Biochemist: The target is a Streptomyces anti-sigma factor antagonist: MTPIHDADRPARRLRAEQRTAAGIRVVSLHGEIDHNAKDLLRKALGPYDARPAHIVADLGGVTFLDSSGISVFIAAHQQIADAGGWLRIAAPQEAVREVLRLVTVDSVIACYPTLEQALSG

The starting binder is this nanobody, numbered sequentially along its chain: DVQLVESGGGLVQPGGSLRLSCAASESIVSTSDMAWYRQGPGEQRELVAVILTDGILAYADSVKGRFTISRDNAKNMVYLLMSNLRPEDTAVYYCNRLLAEPWGQGTQVTVSS

Predicted complex (target, then binder):
């Protein structure tokens, strides 16, 4: 019996969609954020230096987060802040929330339990 | 196994400065995102500063403007320069790769008059 390899299943691949709510760019993320997702995540949160941006990264659809993803969020946060904007993290699921807690990402990037809270800041 | 040895802690007065050092047993400093963490009495370990492999620096709000992270890739060292220290900075300070185990023994910083 041959093992089934599901590393490339479409449901796990990171997808990003965006919309604007009250002048805030909401980037809704779905799937897994690992090393393979770095370029897509960086692009979805960017551009960083075009103009000041108010960005909420909605992790409500994110099922996995590792140190590669945390590094992209930290870099985006710092670059957005340098341009006069801000980045907030919203609505992580339980497993992702635990990773964020272990690193204490909220000491660097504001993290909110819900999208509504992140939008009202 | 990568070993990380922190040093440079001590007792300082409020407003003082310290420079912490972190020696890694392998050449990982240039290829890893490196961080300083701290754990105060009865508190959870918290991220204080990070230096990404591409050189981007980020800091916790509580230390921004007072602490500076840096590294020396040739010596495989990470540093934390702490200035204008406050009693709230009292903690054991740890160095590690971002989201990694194991932890070293840390170095105690105590800010007291």
């Amino acid at each position: 019996m041959t093992p089934i390899h599901d590393a490339d299943r479409p449901a796990r691949r990171l997808r990003a969609e965006q919309r604007t709510a009250a002048g805030i760019r909401v980037v809704s993320l779905h799937g897994e954020i690992d090393h393979n997702a770095k370029d897509l995540l960086r692009k979805a949160l960017g551009p960083y230096d075009a103009r000041p941006a108010h960005i909420v990264a909605d992790l409500g659809g994110v099922t996995f987060l590792d140190s590669s993803g945390i590094s992209v969020f930290i870099a985006a946060h710092q670059q957005i802040a340098d341009a006069g904007g801000w980045l907030r993290i919203a609505a992580p699921q339980e497993a992702v929330r635990e990773v964020l807690r272990l690193v204490t990402v909220d000491s660097v990037i504001a993290c909110y339990p819900t999208l509504e809270q992140a939008l009202s800041g | 196994d990568v070993q990380l040895v922190e040093s440079g802690g001590g007792l300082v007065q409020p407003g003082g400065s310290l420079r912490l050092s972190c020696a890694a047993s392998e050449s990982i400093v240039s290829t890893s995102d490196m961080a300083w963490y701290r754990q105060g009495p009865g508190e959870q370990r918290e991220l204080v500063a990070v230096i990404l492999t591409d050189g981007i620096l980020a800091y916790a709000d509580s230390v921004k403007g007072r602490f500076t992270i840096s590294r020396d890739n040739a010596k495989n060292m990470v540093y934390l320069l702490m200035s204008n220290l406050r009693p709230e900075d009292t903690a054991v300070y740890y160095c590690n790769r971002l989201l990694a185990e194991p932890w070293g023994q840390g170095t105690q910083v105590t800010v007291s008059s």

Structural biologist: All structures and binding effects here are computed, not measured.

Biochemist: Should the binder mutation L98S go into the affinity-maturation round?

Structural biologist: No; it is predicted to undermine binding severely. Leu98, in the binder's CDR3, rests against target Ile70, whereas serine only grazes target Ser67. Binder Leu99 picks up Ile70, but binder Leu47 loses target Val103. A small polar side chain probably leaves this hydrophobic spot poorly covered.

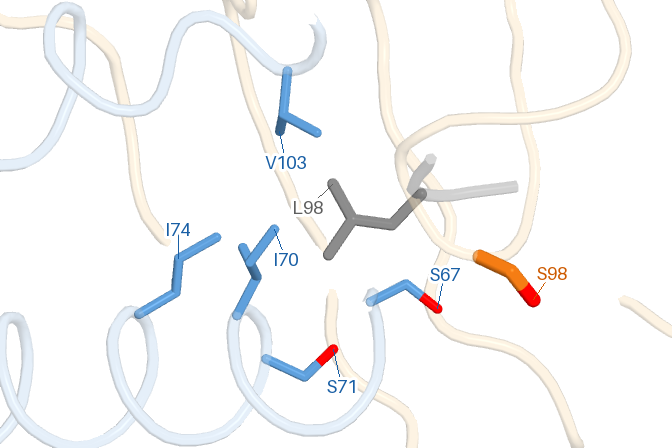
L98S near target Ser67, Ile70 and Val103, with the old side chain gray, the new one orange and target residues blue. Only one of the repeated predictions is pictured each time, with dashes for its possible hydrogen bonds; a bond that most other predictions lack is treated as absent in the text.

Biochemist: Give a verdict on Y59M: tighter, looser or the same?

Structural biologist: About the same in the model, so the parent stays. Tyrosine and methionine at this CDR2 position both merely skim target Ser107 and Val108, so there seems little to gain or lose.

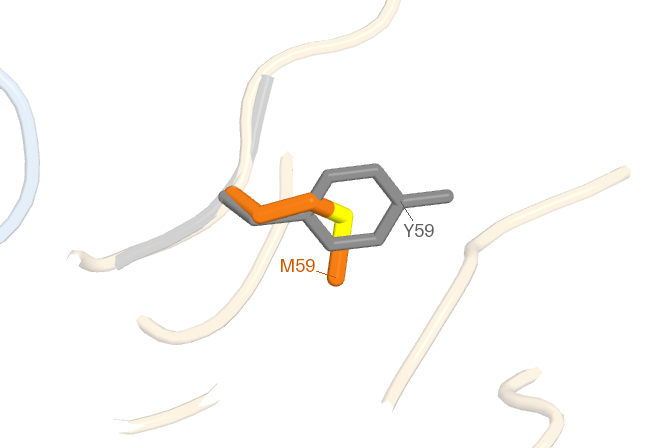
Y59M, with no target residue close enough to be drawn.

Biochemist: Is L52Q a gain or a loss for binding, in your view?

Structural biologist: A predicted loss. Leu52 in CDR2 lies against the target's helical Ser71 and Ala75. Glutamine keeps touching Ser71 and hydrogen-bonds to its backbone, but gives up Ala75, while binder Ile56 loses target Gln78 and Gln79. The new bond apparently doesn't repay the lost packing.

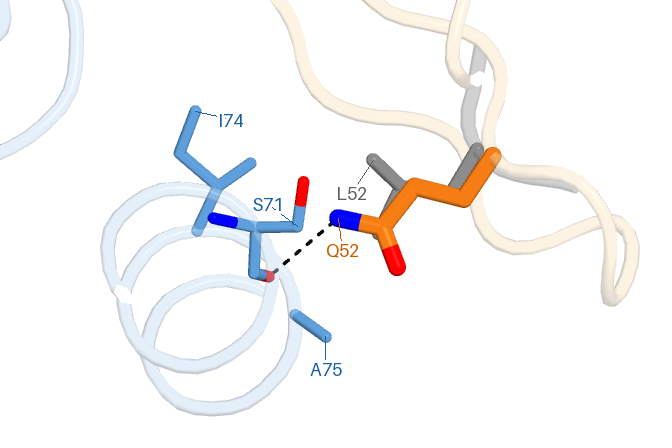
L52Q beside target Ser71, Ile74 and Ala75.

Biochemist: Should L52R be carried forward?

Structural biologist: No; binding is expected to be much weaker. The mutant can't be placed reliably on the target, so its contacts are unknown. I suspect a long, charged arginine fits badly where leucine meets target Ser71 and Ala75.

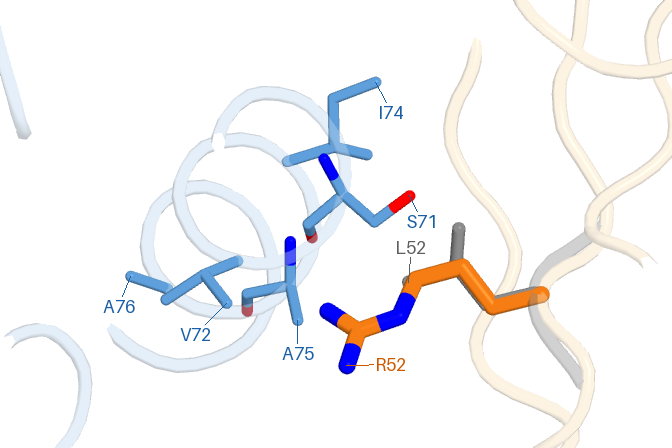
L52R overlaid on the parent's pose, near target Ser71, Ile74 and Ala75.

Biochemist: What is the verdict on V50I with I56Q?

Structural biologist: Tighter, by prediction, and this becomes the parent. Both sit in CDR2. Ile50 meets target Ile74 as valine does, with an extra carbon that may fill the space better. Gln56 keeps target Ala75 and Gln79, gives up Gln78 and hydrogen-bonds to Gln79. Elsewhere, binder Gln44 gains a hydrogen bond to target Arg101, and binder Leu52 and Leu99 reach target Ile74 and Val99, respectively. This mutant alone can't tell us which mutation helps.

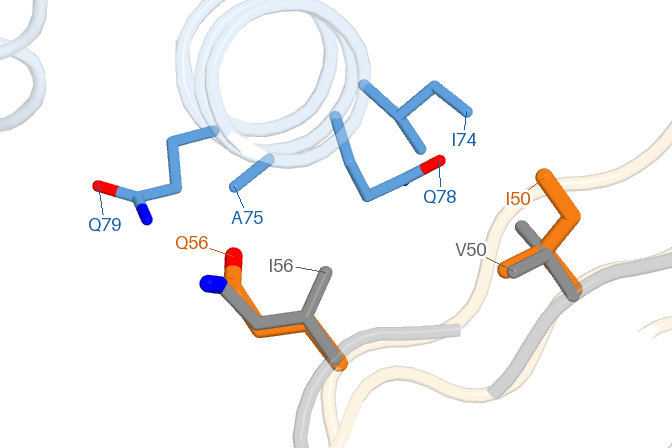
V50I and I56Q with target Ile74, Ala75, Gln78 and Gln79.

Biochemist: Is D33L with I50G a gain or a loss?

Structural biologist: A large computed loss, with no trustworthy model of the complex. Leucine can't make the hydrogen bond from Asp33 in CDR1 to target Ser71, and glycine has no side chain to lay against target Ile74. Either change, or both, could be responsible.

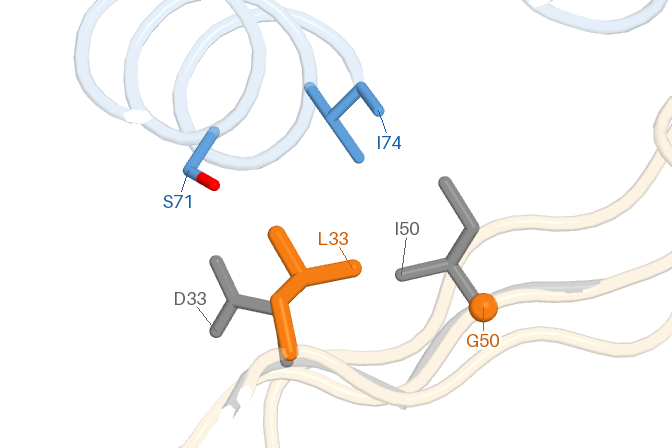
D33L and I50G overlaid on the parent's pose, with target Ser71 and Ile74.

Biochemist: Does L98I belong in the maturation round?

Structural biologist: It's optional; predicted binding is essentially unaffected, and the parent keeps leucine. Isoleucine holds on to target Ile70 and also reaches Ser67 and Val103, without evident benefit. An aliphatic side chain of this size seems to be enough.

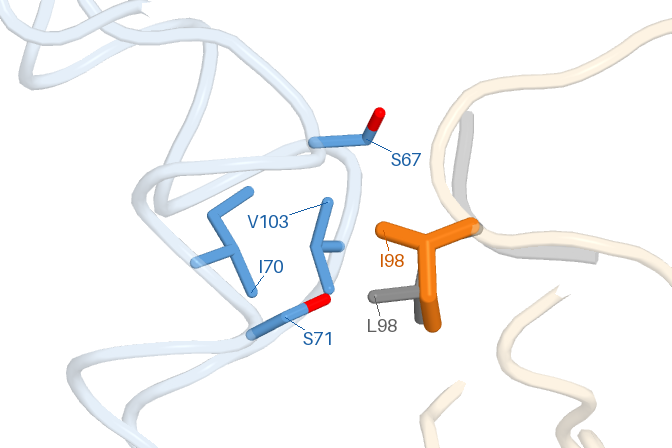
L98I among target Ser67, Ile70, Ser71 and Val103.

Biochemist: Q56S with L99W: tighter, looser or the same?

Structural biologist: Much looser, as modelled, and no dependable binding arrangement emerges. In the parent, Leu99 of CDR3 nestles among target Asp66, Ser67, Ile70, Val99 and Val103, where tryptophan may be too big. Serine at binder position 56 may also fall short of target Ala75 and Gln79. The two effects can't be separated.

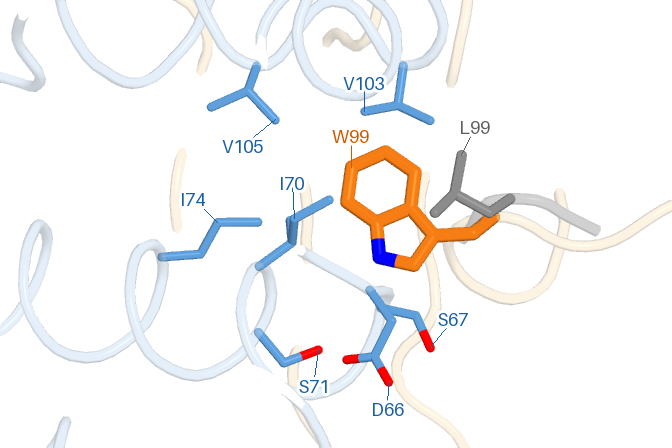
L99W with target residues including Asp66, Ser67, Ile70 and Val103.

Biochemist: Would you call Y59R a gain or a loss?

Structural biologist: Neither; the prediction is a wash, and Tyr59 stays. Arginine, like tyrosine, only brushes target Ser107 and Val108. Binder Gln44 loses its bond to target Arg101, and binder Leu47 and Leu52 lose target Val103 and Ile74, respectively, which suggests those particular contacts are dispensable.

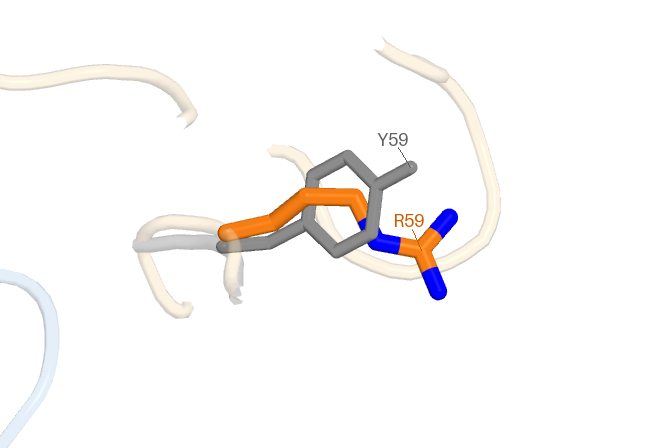
Y59R, with no target residue within drawing range.

Biochemist: Should L99Y go in?

Structural biologist: No; it is computed to weaken binding greatly. Tyrosine retains target Ser67, Val99 and Val103 but not Asp66 or Ile70. Binder Gln44, Leu47 and Gln56 also let go of target Arg101, Val103 and Ala75, respectively. The rigid ring probably fits this hollow less well than leucine and shifts the interface.

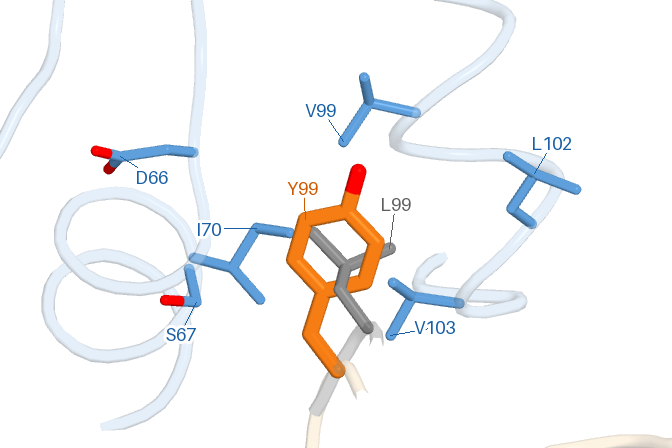
L99Y among target Asp66, Ser67, Ile70, Val99, Leu102 and Val103.

Biochemist: Your verdict on L52W?

Structural biologist: Far looser, by prediction. The parent's Leu52 sits against target Ile74 and Ala75, but the mutant has no convincing placement to compare. A bulky indole may simply lack room against that helix.

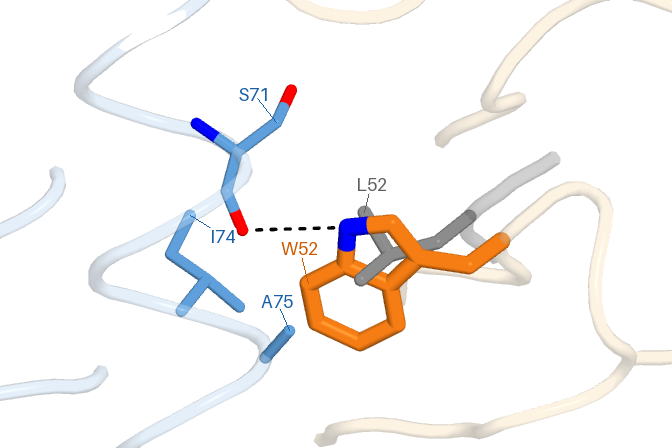
L52W beside target Ser71, Ile74 and Ala75.

Biochemist: Gain or loss for D33A?

Structural biologist: A large predicted loss. Alanine can't hydrogen-bond to target Ser71 and scarcely reaches it. Binder Gln56 also loses its packing against target Gln79, and binder Leu98 against target Ile70. With no other mutation involved, this suggests Asp33 is a polar anchor that helps seat the other loops.

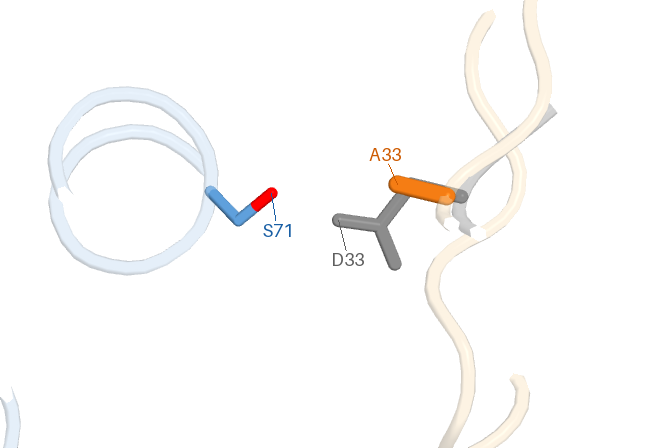
D33A next to target Ser71.

Biochemist: Should L98Y be taken forward?

Structural biologist: No; modelled binding falls sharply, and the complex is too uncertain to read contacts from. Tyrosine is plausibly too large for leucine's place against target Ile70. With serine also poor and isoleucine tolerated, the position seems to want a medium-sized hydrophobe.

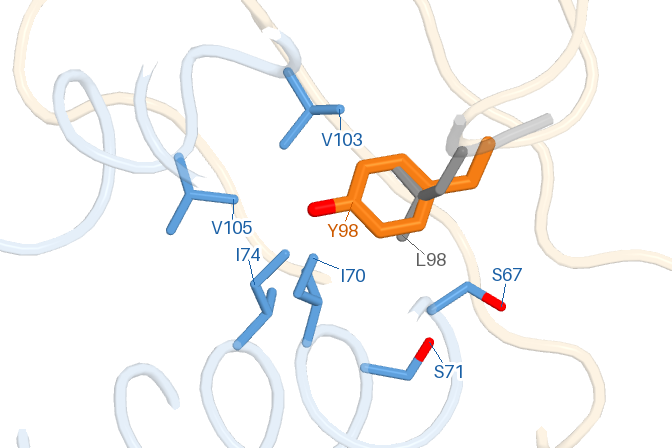
L98Y with target residues including Ser67, Ile70, Ile74 and Val103.

Biochemist: Tighter, looser or the same for Q56V with A58W?

Structural biologist: Much looser in the prediction. Binder Val56 keeps target Ala75 but loses both the packing and the hydrogen bond at Gln79. Ala58 in CDR2 hardly meets target Ile74, Gln78 and Val108, while tryptophan presses on Ile74 and Val108. Meanwhile, binder Leu47 loses target Val103 and its backbone hydrogen bond to target Thr104, and binder Gln44 loses target Arg101. Tryptophan may wedge the framework away, though valine could share the blame.

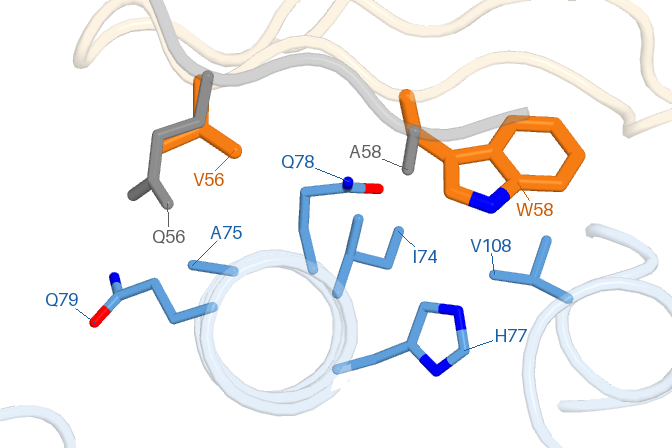
Q56V and A58W with target Ile74, Ala75, Gln78, Gln79 and Val108.

Biochemist: In your view, is L99A a gain or a loss?

Structural biologist: A computed loss. Leucine's broad contact with target Asp66, Ser67, Ile70, Val99 and Val103 shrinks to a light touch on Ser67 and Val103, and binder Leu52 loses target Ile74. Alanine probably leaves a gap, though it costs less than tyrosine does here.

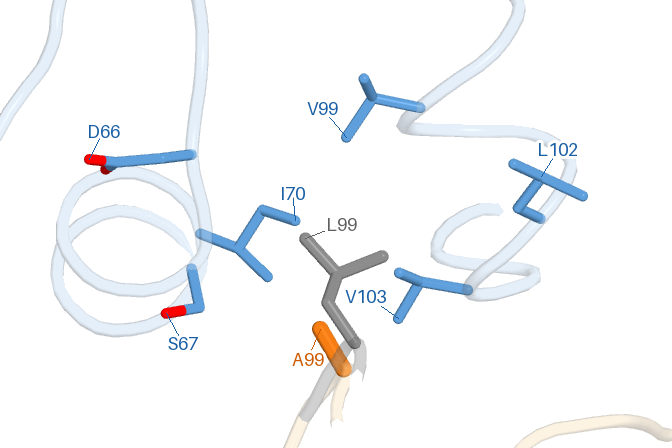
L99A among target Asp66, Ser67, Ile70, Val99, Leu102 and Val103.

Biochemist: Should L57R go into the maturation round?

Structural biologist: Yes; it is predicted to boost binding, and it joins V50I and I56Q in the parent. Both leucine and arginine at this CDR2 position only graze target Gln78. Binder Leu99 gains target Leu102, while binder Gln44 loses its bond to target Arg101. These contacts don't really explain the improvement.

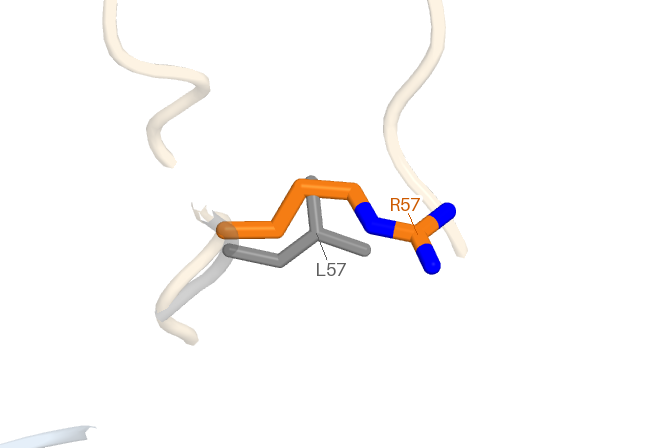
L57R, with no target residue near enough to show.

Biochemist: What is your verdict on L52K with Y59T?

Structural biologist: Much looser, as computed, with no reliable docking arrangement. Lysine brings a charge to where binder Leu52 meets target Ser71 and Ala75, while threonine replaces a tyrosine that only skims target Ser107 and Val108. The earlier single mutants make lysine the likelier cause, but this pair doesn't isolate it.

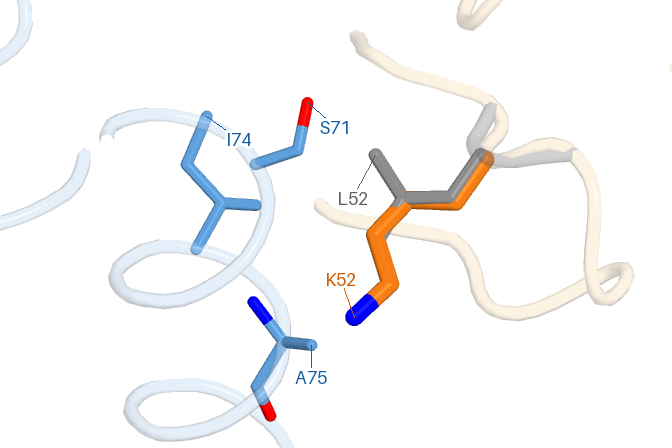
L52K overlaid on the parent's pose, with target Ser71, Ile74 and Ala75.

Biochemist: Is Q56I a gain or a loss?

Structural biologist: A predicted gain, and it becomes the parent. Restoring isoleucine sacrifices the hydrogen bond to target Gln79, but keeps packing against Ala75 and Gln79 and recovers Gln78. Nonpolar contact along this helix seems worth more than a bond that must compete with water. It also points to V50I as the useful half of the earlier pair, although Arg57 is now present too.

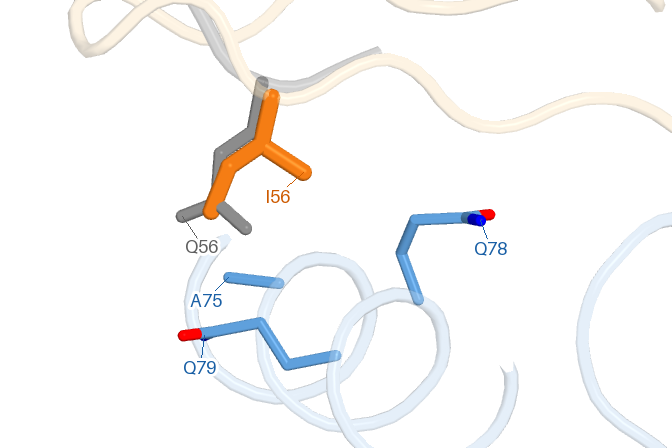
Q56I beside target Ala75, Gln78 and Gln79.

Biochemist: Should D33E with L52I go in?

Structural biologist: No; the pair is expected to undermine binding. Binder Glu33 keeps the hydrogen bond to target Ser71 and adds packing there. Binder Ile52 touches target Ser71, Ile74 and Ala75, where this parent's leucine meets only Ala75. The contacts don't account for the loss, and neither mutation can be singled out.

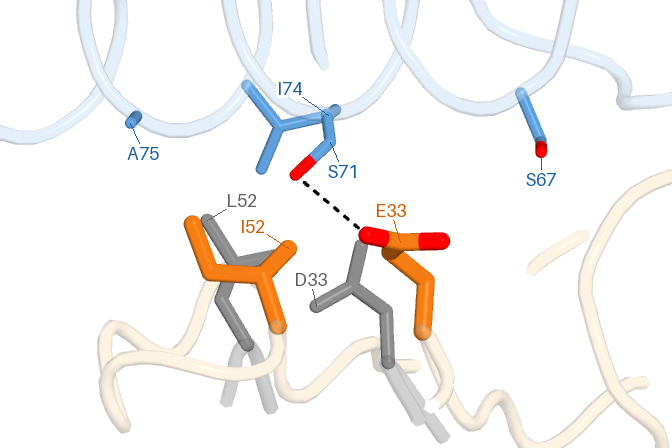
D33E and L52I with target Ser67, Ser71, Ile74 and Ala75.

Biochemist: Which design comes out best overall?

Structural biologist: The one carrying V50I and L57R, with position 56 back at its original isoleucine. It is predicted to bind far better than the starting nanobody, with a confidently modelled interface.

Its sequence is: DVQLVESGGGLVQPGGSLRLSCAASESIVSTSDMAWYRQGPGEQRELVAIILTDGIRAYADSVKGRFTISRDNAKNMVYLLMSNLRPEDTAVYYCNRLLAEPWGQGTQVTVSS

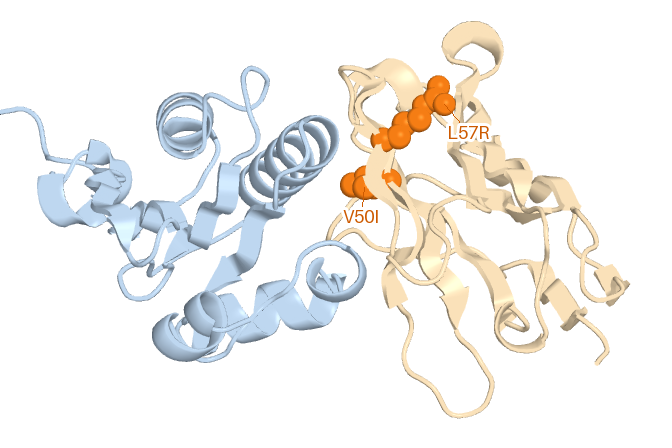
The whole final complex, with the target pale blue, the binder pale orange and the side chains changed by V50I and L57R as orange spheres.

Biochemist: So what does this target want from a binder?

Structural biologist: The predictions favor medium-sized aliphatic side chains against its helices. In CDR2, that means Ile50 on target Ile74, Leu52 on target Ala75, and Ile56 along target Ala75, Gln78 and Gln79. In CDR3, it means leucine or isoleucine at 98 against target Ile70, and Leu99 against target Ser67 and Val103.

They also favor keeping binder Asp33 for its hydrogen bond to target Ser71. The framework supplies further contacts, though no mutant tests them directly. Its Leu47 makes backbone hydrogen bonds to target Thr104 and Ser107 and leans on Val108, and its Asp61 pairs backbone to backbone with target Ser107. Binder Glu46 and Ala60 rest on target Thr104 and Ser107, respectively. The bond from binder Gln44 to target Arg101 appears in the final model, but comes and goes without tracking the outcome. At the binder's edge, arginine is preferred to leucine at 57 for unclear reasons, and 59 tolerates methionine or arginine.

The predictions argue against aromatic rings at binder positions 52, 98 and 99, polar or charged residues at 52, and small side chains at 33, 98 and 99. They favor preserving the snug aliphatic fit over trading it for an extra hydrogen bond or more bulk.